# Side chains at the interface of a minibinder and a PqqD family protein

The target was a PqqD family protein from Rothia kristinae. Its site comprised strands bearing mostly nonpolar side chains, their flanking loops, one rich in proline, and the edge of a helix.

Target sequence: MSTEHASEEVPLPPFRVSPRTAWVDSRAQAQLCYVARPPEVGPQTLTGPGRALWLSWADGEPFDAGVRRLAREYGAPVQTVAADAEALARQLLDLGLLEPLGEPEMPGRD

Starting minibinder, 92 residues: MIKIDFKKLLGLSKKELIKELKKLIKEYDLLKKSKHSKKALKRAEEAEDDKAGRYFIIMLYAFPAIMVNEENGIDVDPVKIYKIFIEEVKKQ

In silico complex, binder last:
């Protein structure tokens, strides 16, 4: 469809769940996770793949490994899961629920 | 049904907040069995002993309380709960 040789896209930095982000994984159908970073960021509710991605990152699973595992679990192409994971991570980084581990050392764009 | 008393929680020290969180987790099997409860306690203990740290621990308490209510068939809107918390913060 559209070209995806977007070398202008900023690489996703290494990141972690912010140490100030409060979160809990709901046992209710194992389908719901609440996250917030008070007082600045009110509650977000993560479900389905978003919940799974959050839990992967909160457990410290490497980004690529989590993407591959979830792609297998959902029966979905790795590239599709990777794109969705990147979009979610950028949203959560913008909100401050995730934080960069430091400055990006080198954008590996070549 | 767990009623979250933000006025009480905002008057507590970090250590007292952690005690309340431990009490909540101990009282409910849902929370005792969750590995996220153990992580929450560790994160609460590691939080800064300041206002932002206390707000953080209060949310680590409030979210599990909401989940317990959900298990009992009480649908609680986390956005509404958060607004109540923020309104109480403004009164302090």
């Amino acid at each position: 469809m559209s070209t995806e040789h977007a070398s202008e896209e900023v690489p996703l930095p290494p990141f972690r769940v912010s140490p100030r982000t409060a979160w809990v994984d709901s046992r209710a159908q194992a389908q719901l996770c609440y996250v917030a970073r008070p007082p600045e960021v009110g509650p977000q509710t993560l479900t389905g793949p978003g919940r799974a991605l959050w839990l992967s990152w909160a457990d410290g699973e490497p980004f690529d490994a989590g993407v591959r595992r979830l792609a297998r679990e959902y029966g979905a192409p790795v590239q599709t899961v990777a794109a969705d994971a990147e979009a979610l991570a950028r949203q959560l980084l913008d909100l401050g629920l995730l934080e960069p581990l430091g400055e990006p050392e080198m954008p590996g764009r070549d | 049904m767990i009623k979250i008393d933000f006025k009480k929680l905002l008057g507590l020290s970090k250590k007292e907040l952690i005690k309340e969180l431990k009490k909540l987790i101990k009282e409910y099997d849902l929370l005792k069995k969750s590995k996220h409860s153990k992580k929450a306690l560790k994160r609460a203990e590691e939080a800064e002993d300041d206002k932002a740290g206390r707000y953080f621990i209060i949310m680590l308490y409030a979210f599990p309380a909401i989940m317990v209510n959900e298990e009992n068939g009480i649908d609680v809107d986390p956005v509404k709960i958060y607004k109540i918390f923020i309104e109480e913060v403004k009164k302090q």

The structures and outcomes here are all predictions, with no affinity measurements behind them. Each variant was made from the best design so far and compared with it.

## The proline-rich loop and the strands

Y82I, in binder helix 6, was strongly disfavored by the calculation. The tyrosine had lain against target P38, G42 and P43 and hydrogen-bonded to the P39 backbone. With isoleucine the binder could not be placed reliably, perhaps because a short, branched side chain cannot span that loop.

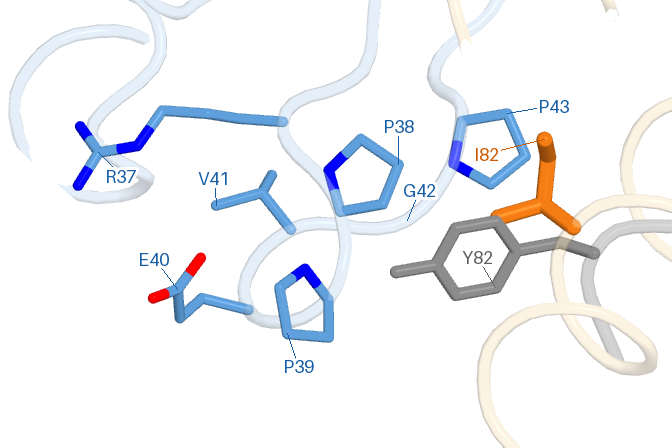
Y82I beside target P38, P39, G42 and P43, with the old side chain gray, the new one orange and target residues blue. Here and below, any dashes link polar atoms that lie close in one sampled model; the text counts only contacts that most of the models share.

F63Y, in helix 5, was expected to reduce affinity sharply. The phenylalanine had covered target A22, W23, V24, Y34, V35 and A36, whereas the variant had no dependable binding mode. Burying a hydroxyl on this nonpolar surface probably cost too much.

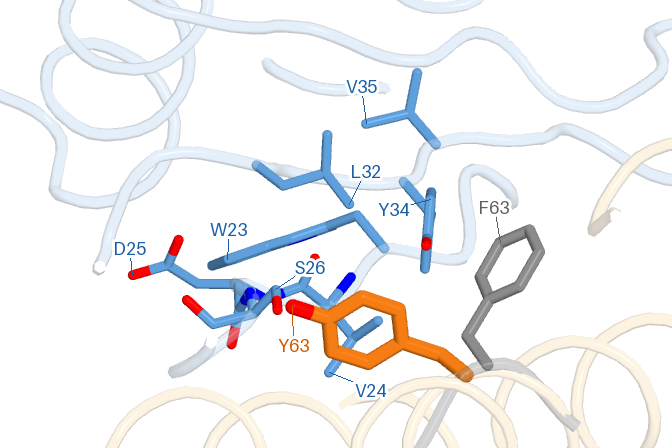
F63Y laid onto the earlier design's pose, near target W23, V24, Y34 and V35.

A40H, in helix 4, was strongly favored and was carried forward. Alanine had made no lasting contact, but histidine rested against target W23 and hydrogen-bonded to its backbone. A ring with polar nitrogens seemed well suited to doing both.

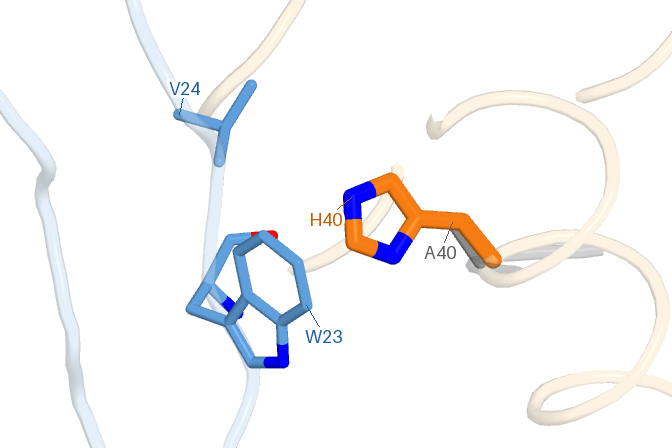
A40H beside target W23 and V24.

## The strand face and its neighboring loops

F56M/P78Y/I86M, spanning helices 5 and 6, was disfavored. M56 kept the contacts with target R20, T21 and A22, M86 stayed on target P39, and Y78 traded target P43 for V24. Although binder D50 gained a salt bridge to target R20, F63 lost target Y34 and V35, and E70 lost its hydrogen bond to that tyrosine. No single substitution could be blamed.

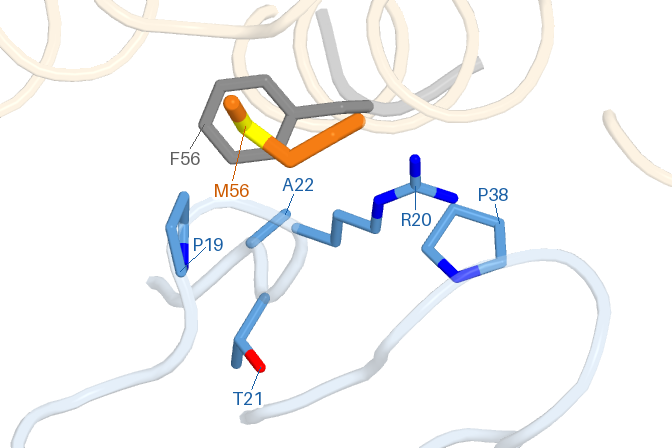
F56M near target R20, T21 and A22.

F63Y, now alongside H40, was again strongly disfavored. Phenylalanine had touched both the strands and target P43 here, and tyrosine left the binder's placement uncertain. The added histidine evidently could not compensate.

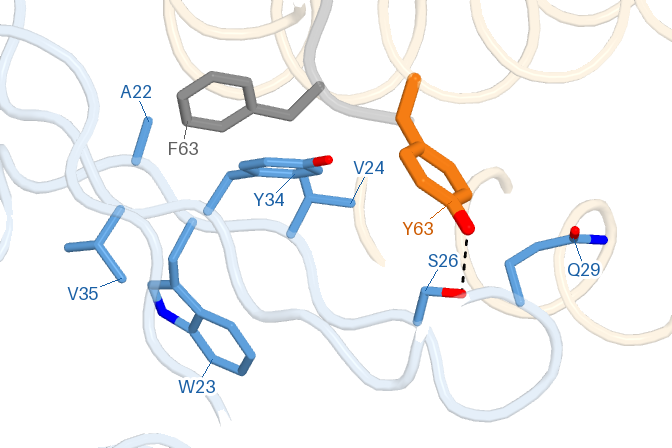
F63Y among target A22, W23, V24, Y34 and V35.

With F56S, a large drop in affinity was expected. Serine stayed against target R20 and hydrogen-bonded to its backbone but gave up T21 and A22, while binder K39 lost its bond to the target A58 backbone. The new polar contact was apparently a poor exchange for the ring's broad surface.

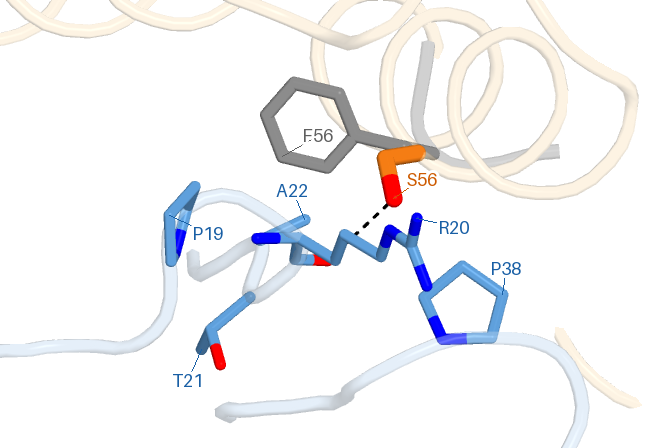
F56S beside target R20, T21 and A22.

H36S/F63Y/I86L, spread over helices 4 to 6, was heavily disfavored. H36 had touched target W23 and D25, F63 the strands, and I86 target P39, but no convincing complex emerged for the variant. F63Y had done as much alone, so little could be learned about its companions.

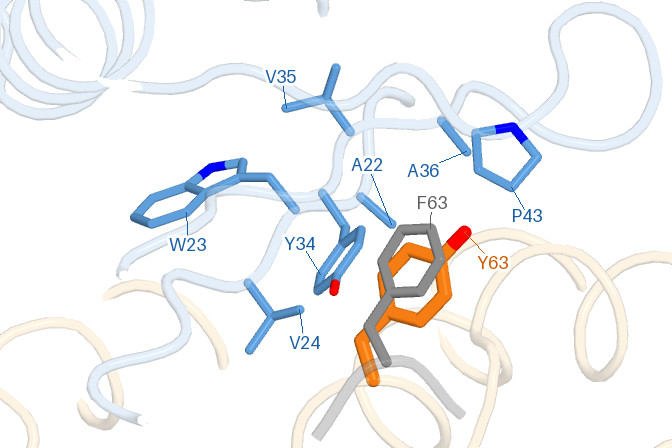
F63Y with target A22, V24, Y34, A36 and P43.

L30Q/F56E/F85W, in helices 3, 5 and 6, was expected to reduce affinity greatly. The original residues had met target R27, the R20 to A22 stretch, and P38, respectively, and their replacements could not be located with confidence. Putting a charge in place of the F56 ring was a plausible cause, though not an isolated one.

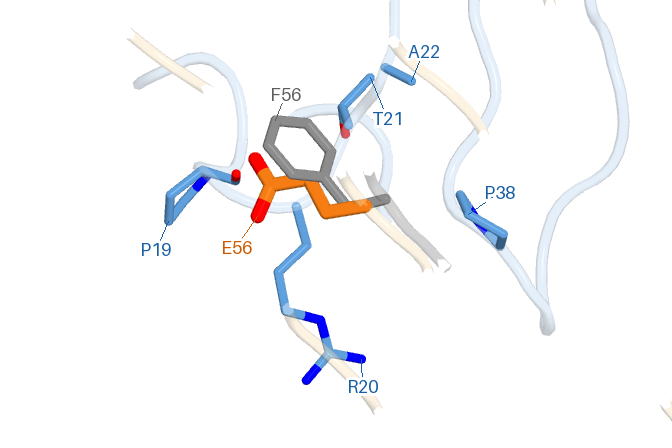
F56E superimposed on the earlier design's pose, near target R20, T21 and A22.

## The loops around target P39 and R20

Y82F was strongly disfavored by the calculation. Phenylalanine still lay along target P38, P39, G42 and P43, but could not hydrogen-bond to the P39 backbone. Since the packing survived, the hydroxyl appeared to be an important part of the tyrosine's contribution.

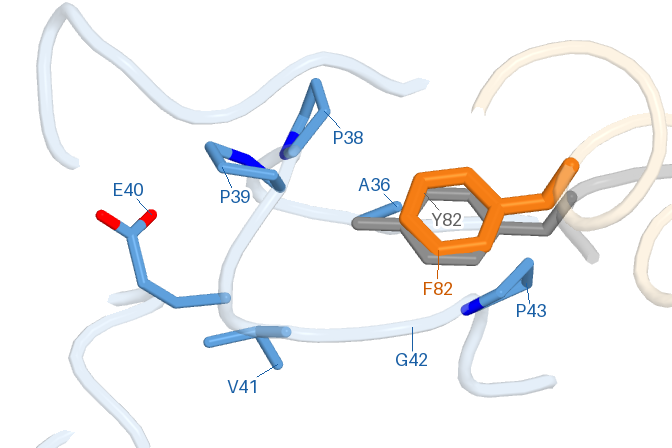
Y82F against target P38, P39, G42 and P43.

For F56N, the expected reduction in affinity was large. Like serine, asparagine bonded to the target R20 backbone and lost T21 and A22, and binder K39 again lost its bond to target A58. This patch seemed to reward nonpolar coverage more than hydrogen bonding.

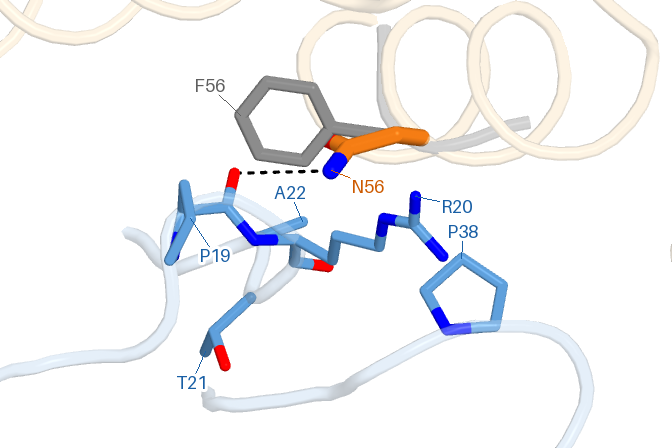
F56N next to target R20, T21 and A22.

H36V/P78L/I86F was heavily disfavored. H36 had contacted target W23 and D25, P78 target Y34 and P43, and I86 target P39. The variant gave no trustworthy arrangement, so contacts could not show which substitution mattered.

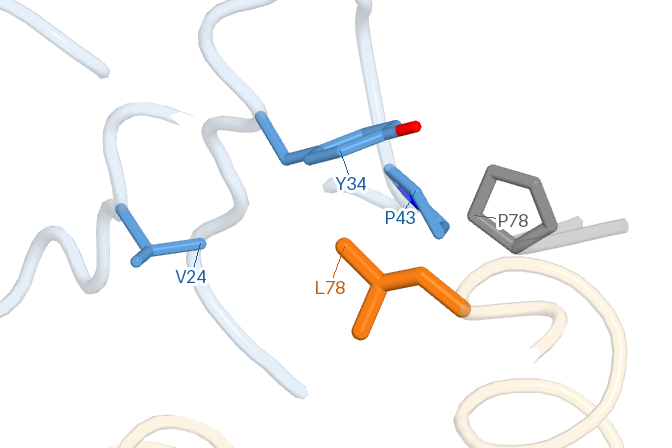
P78L near target V24, Y34 and P43.

Y82L was expected to reduce affinity steeply. As with isoleucine, the binder had no well-defined position on the target. Leucine offers neither the flat ring nor the hydroxyl that had engaged the proline-rich loop, suggesting that hydrophobicity alone was insufficient.

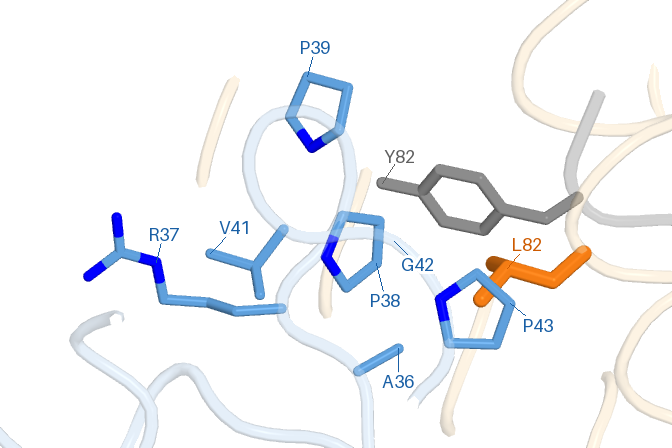
Y82L beside target P38, P39, G42 and P43.

A52Y, in helix 5, was expected to enhance affinity, and the variant became the best design so far. Alanine had only grazed target R20, whereas tyrosine lay against both R20 and P39. Its ring probably helped by bridging the two loops, as arginine and proline both pair well with aromatic faces.

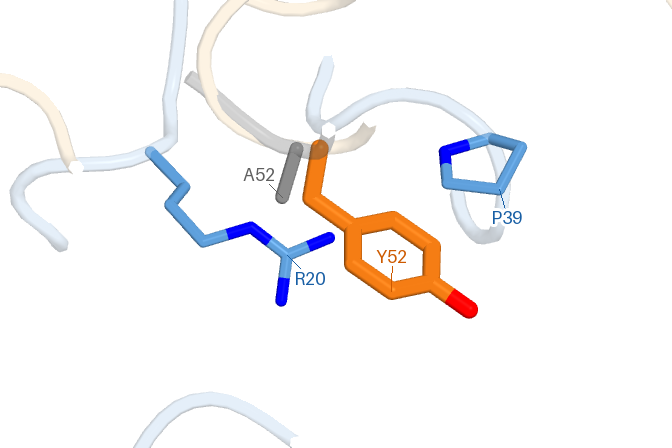
A52Y with target R20 and P39.

F56L was strongly disfavored. Leucine retained target R20, T21 and A22 but no longer reached P19, although binder R43 gained a hydrogen bond to that proline's backbone. These modest changes hardly explained so large a penalty, which may reflect a need for the ring's shape.

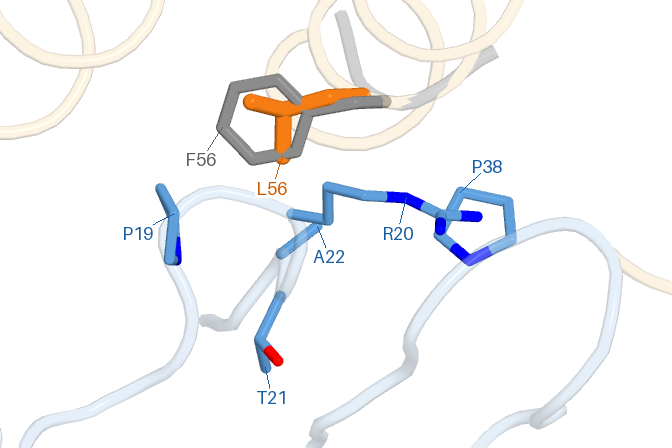
F56L near target P19, R20, T21 and A22.

## Around target W23 and R27

The calculation's response to S34D/P64L/E70D was favorable, and all three substitutions were kept. In a binder loop, D34 formed a salt bridge with target R27 where serine had had no stable partner. In helix 5, L64 settled against target V24, which proline had only brushed, and D70 touched target A28, giving up the glutamate's hydrogen bonds to target S26 and Y34. Binder H40 also lost its bond to the target backbone. The new charge pairing and packing may have outweighed these losses, but the credit could not be divided.

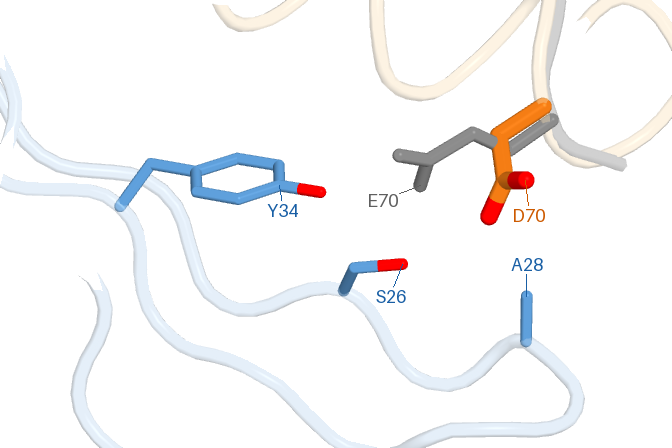
E70D among target S26, A28 and Y34.

H40F/R43N/Y82K was expected to reduce affinity. In helix 4, F40 stayed on target W23, while N43 touched target P19 but lacked the arginine's hydrogen bonds to the S18 and T21 backbone. K82 kept only P43 of the target's proline-rich loop. New polar contacts from binder K35 and H36 to target D59 may have made the penalty milder than for single substitutions of Y82.

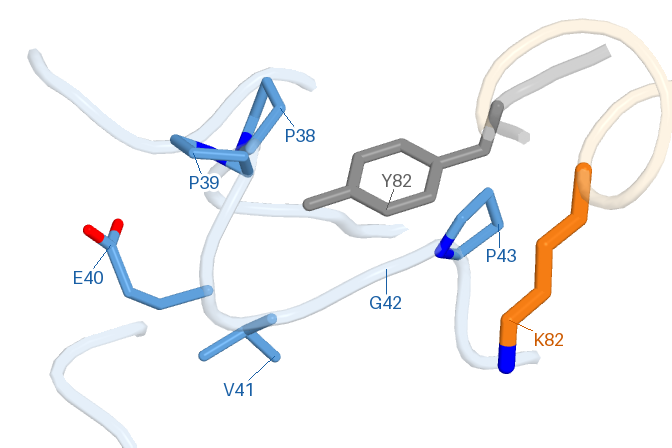
Y82K beside target P38, P39, G42 and P43.

D34Y left predicted affinity essentially unchanged, so the aspartate stayed. The new tyrosine exchanged the salt bridge with target R27 for contact with V24 and D25 and a hydrogen bond to the D25 backbone. Binder H40 regained its bond to target W23, while L64 lost target V24. Gains and losses seemed to cancel.

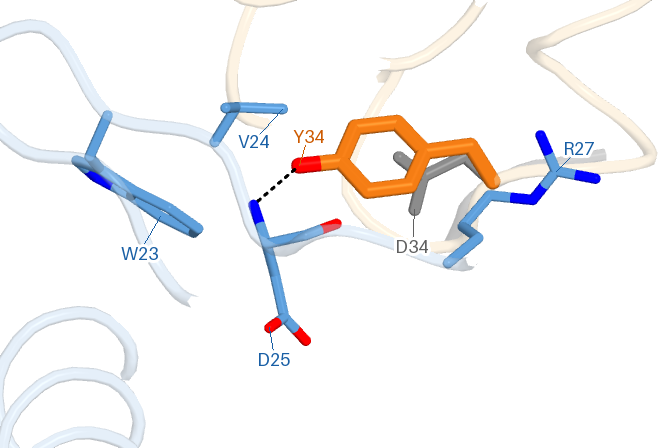
Binder D34Y near target W23, V24, D25 and R27.

## The interface as a whole

The best design overall carried S34D/A40H/A52Y/P64L/E70D. It was strongly favored over the start, and its interface was modelled with confidence.

Final sequence: MIKIDFKKLLGLSKKELIKELKKLIKEYDLLKKDKHSKKHLKRAEEAEDDKYGRYFIIMLYAFLAIMVNDENGIDVDPVKIYKIFIEEVKKQ

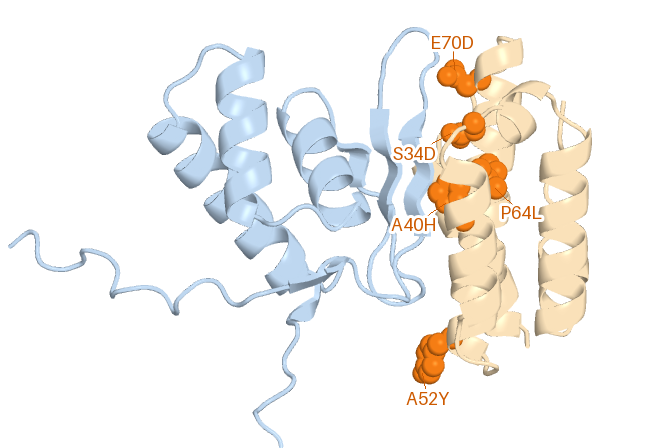
The final complex, with the target pale blue, the binder pale orange and side chains that differ from the start as orange spheres.

The predictions favored a binder built around three aromatic residues: F63 on the target's nonpolar strands, F56 across target R20 to A22, and Y82 on the proline-rich loop, its hydroxyl bonded to the backbone. Around these, they favored rings over alanine, with histidine at binder position 40 reaching target W23 and tyrosine at 52 reaching target R20 and P39. Binder position 34 accepted aspartate or tyrosine, while the support for L64, D70 and retaining R43 came only from combined substitutions. The changes the predictions advised against were a hydroxyl at binder position 63, a small polar or aliphatic side chain at 56, and any of the tested replacements for tyrosine at 82, even phenylalanine.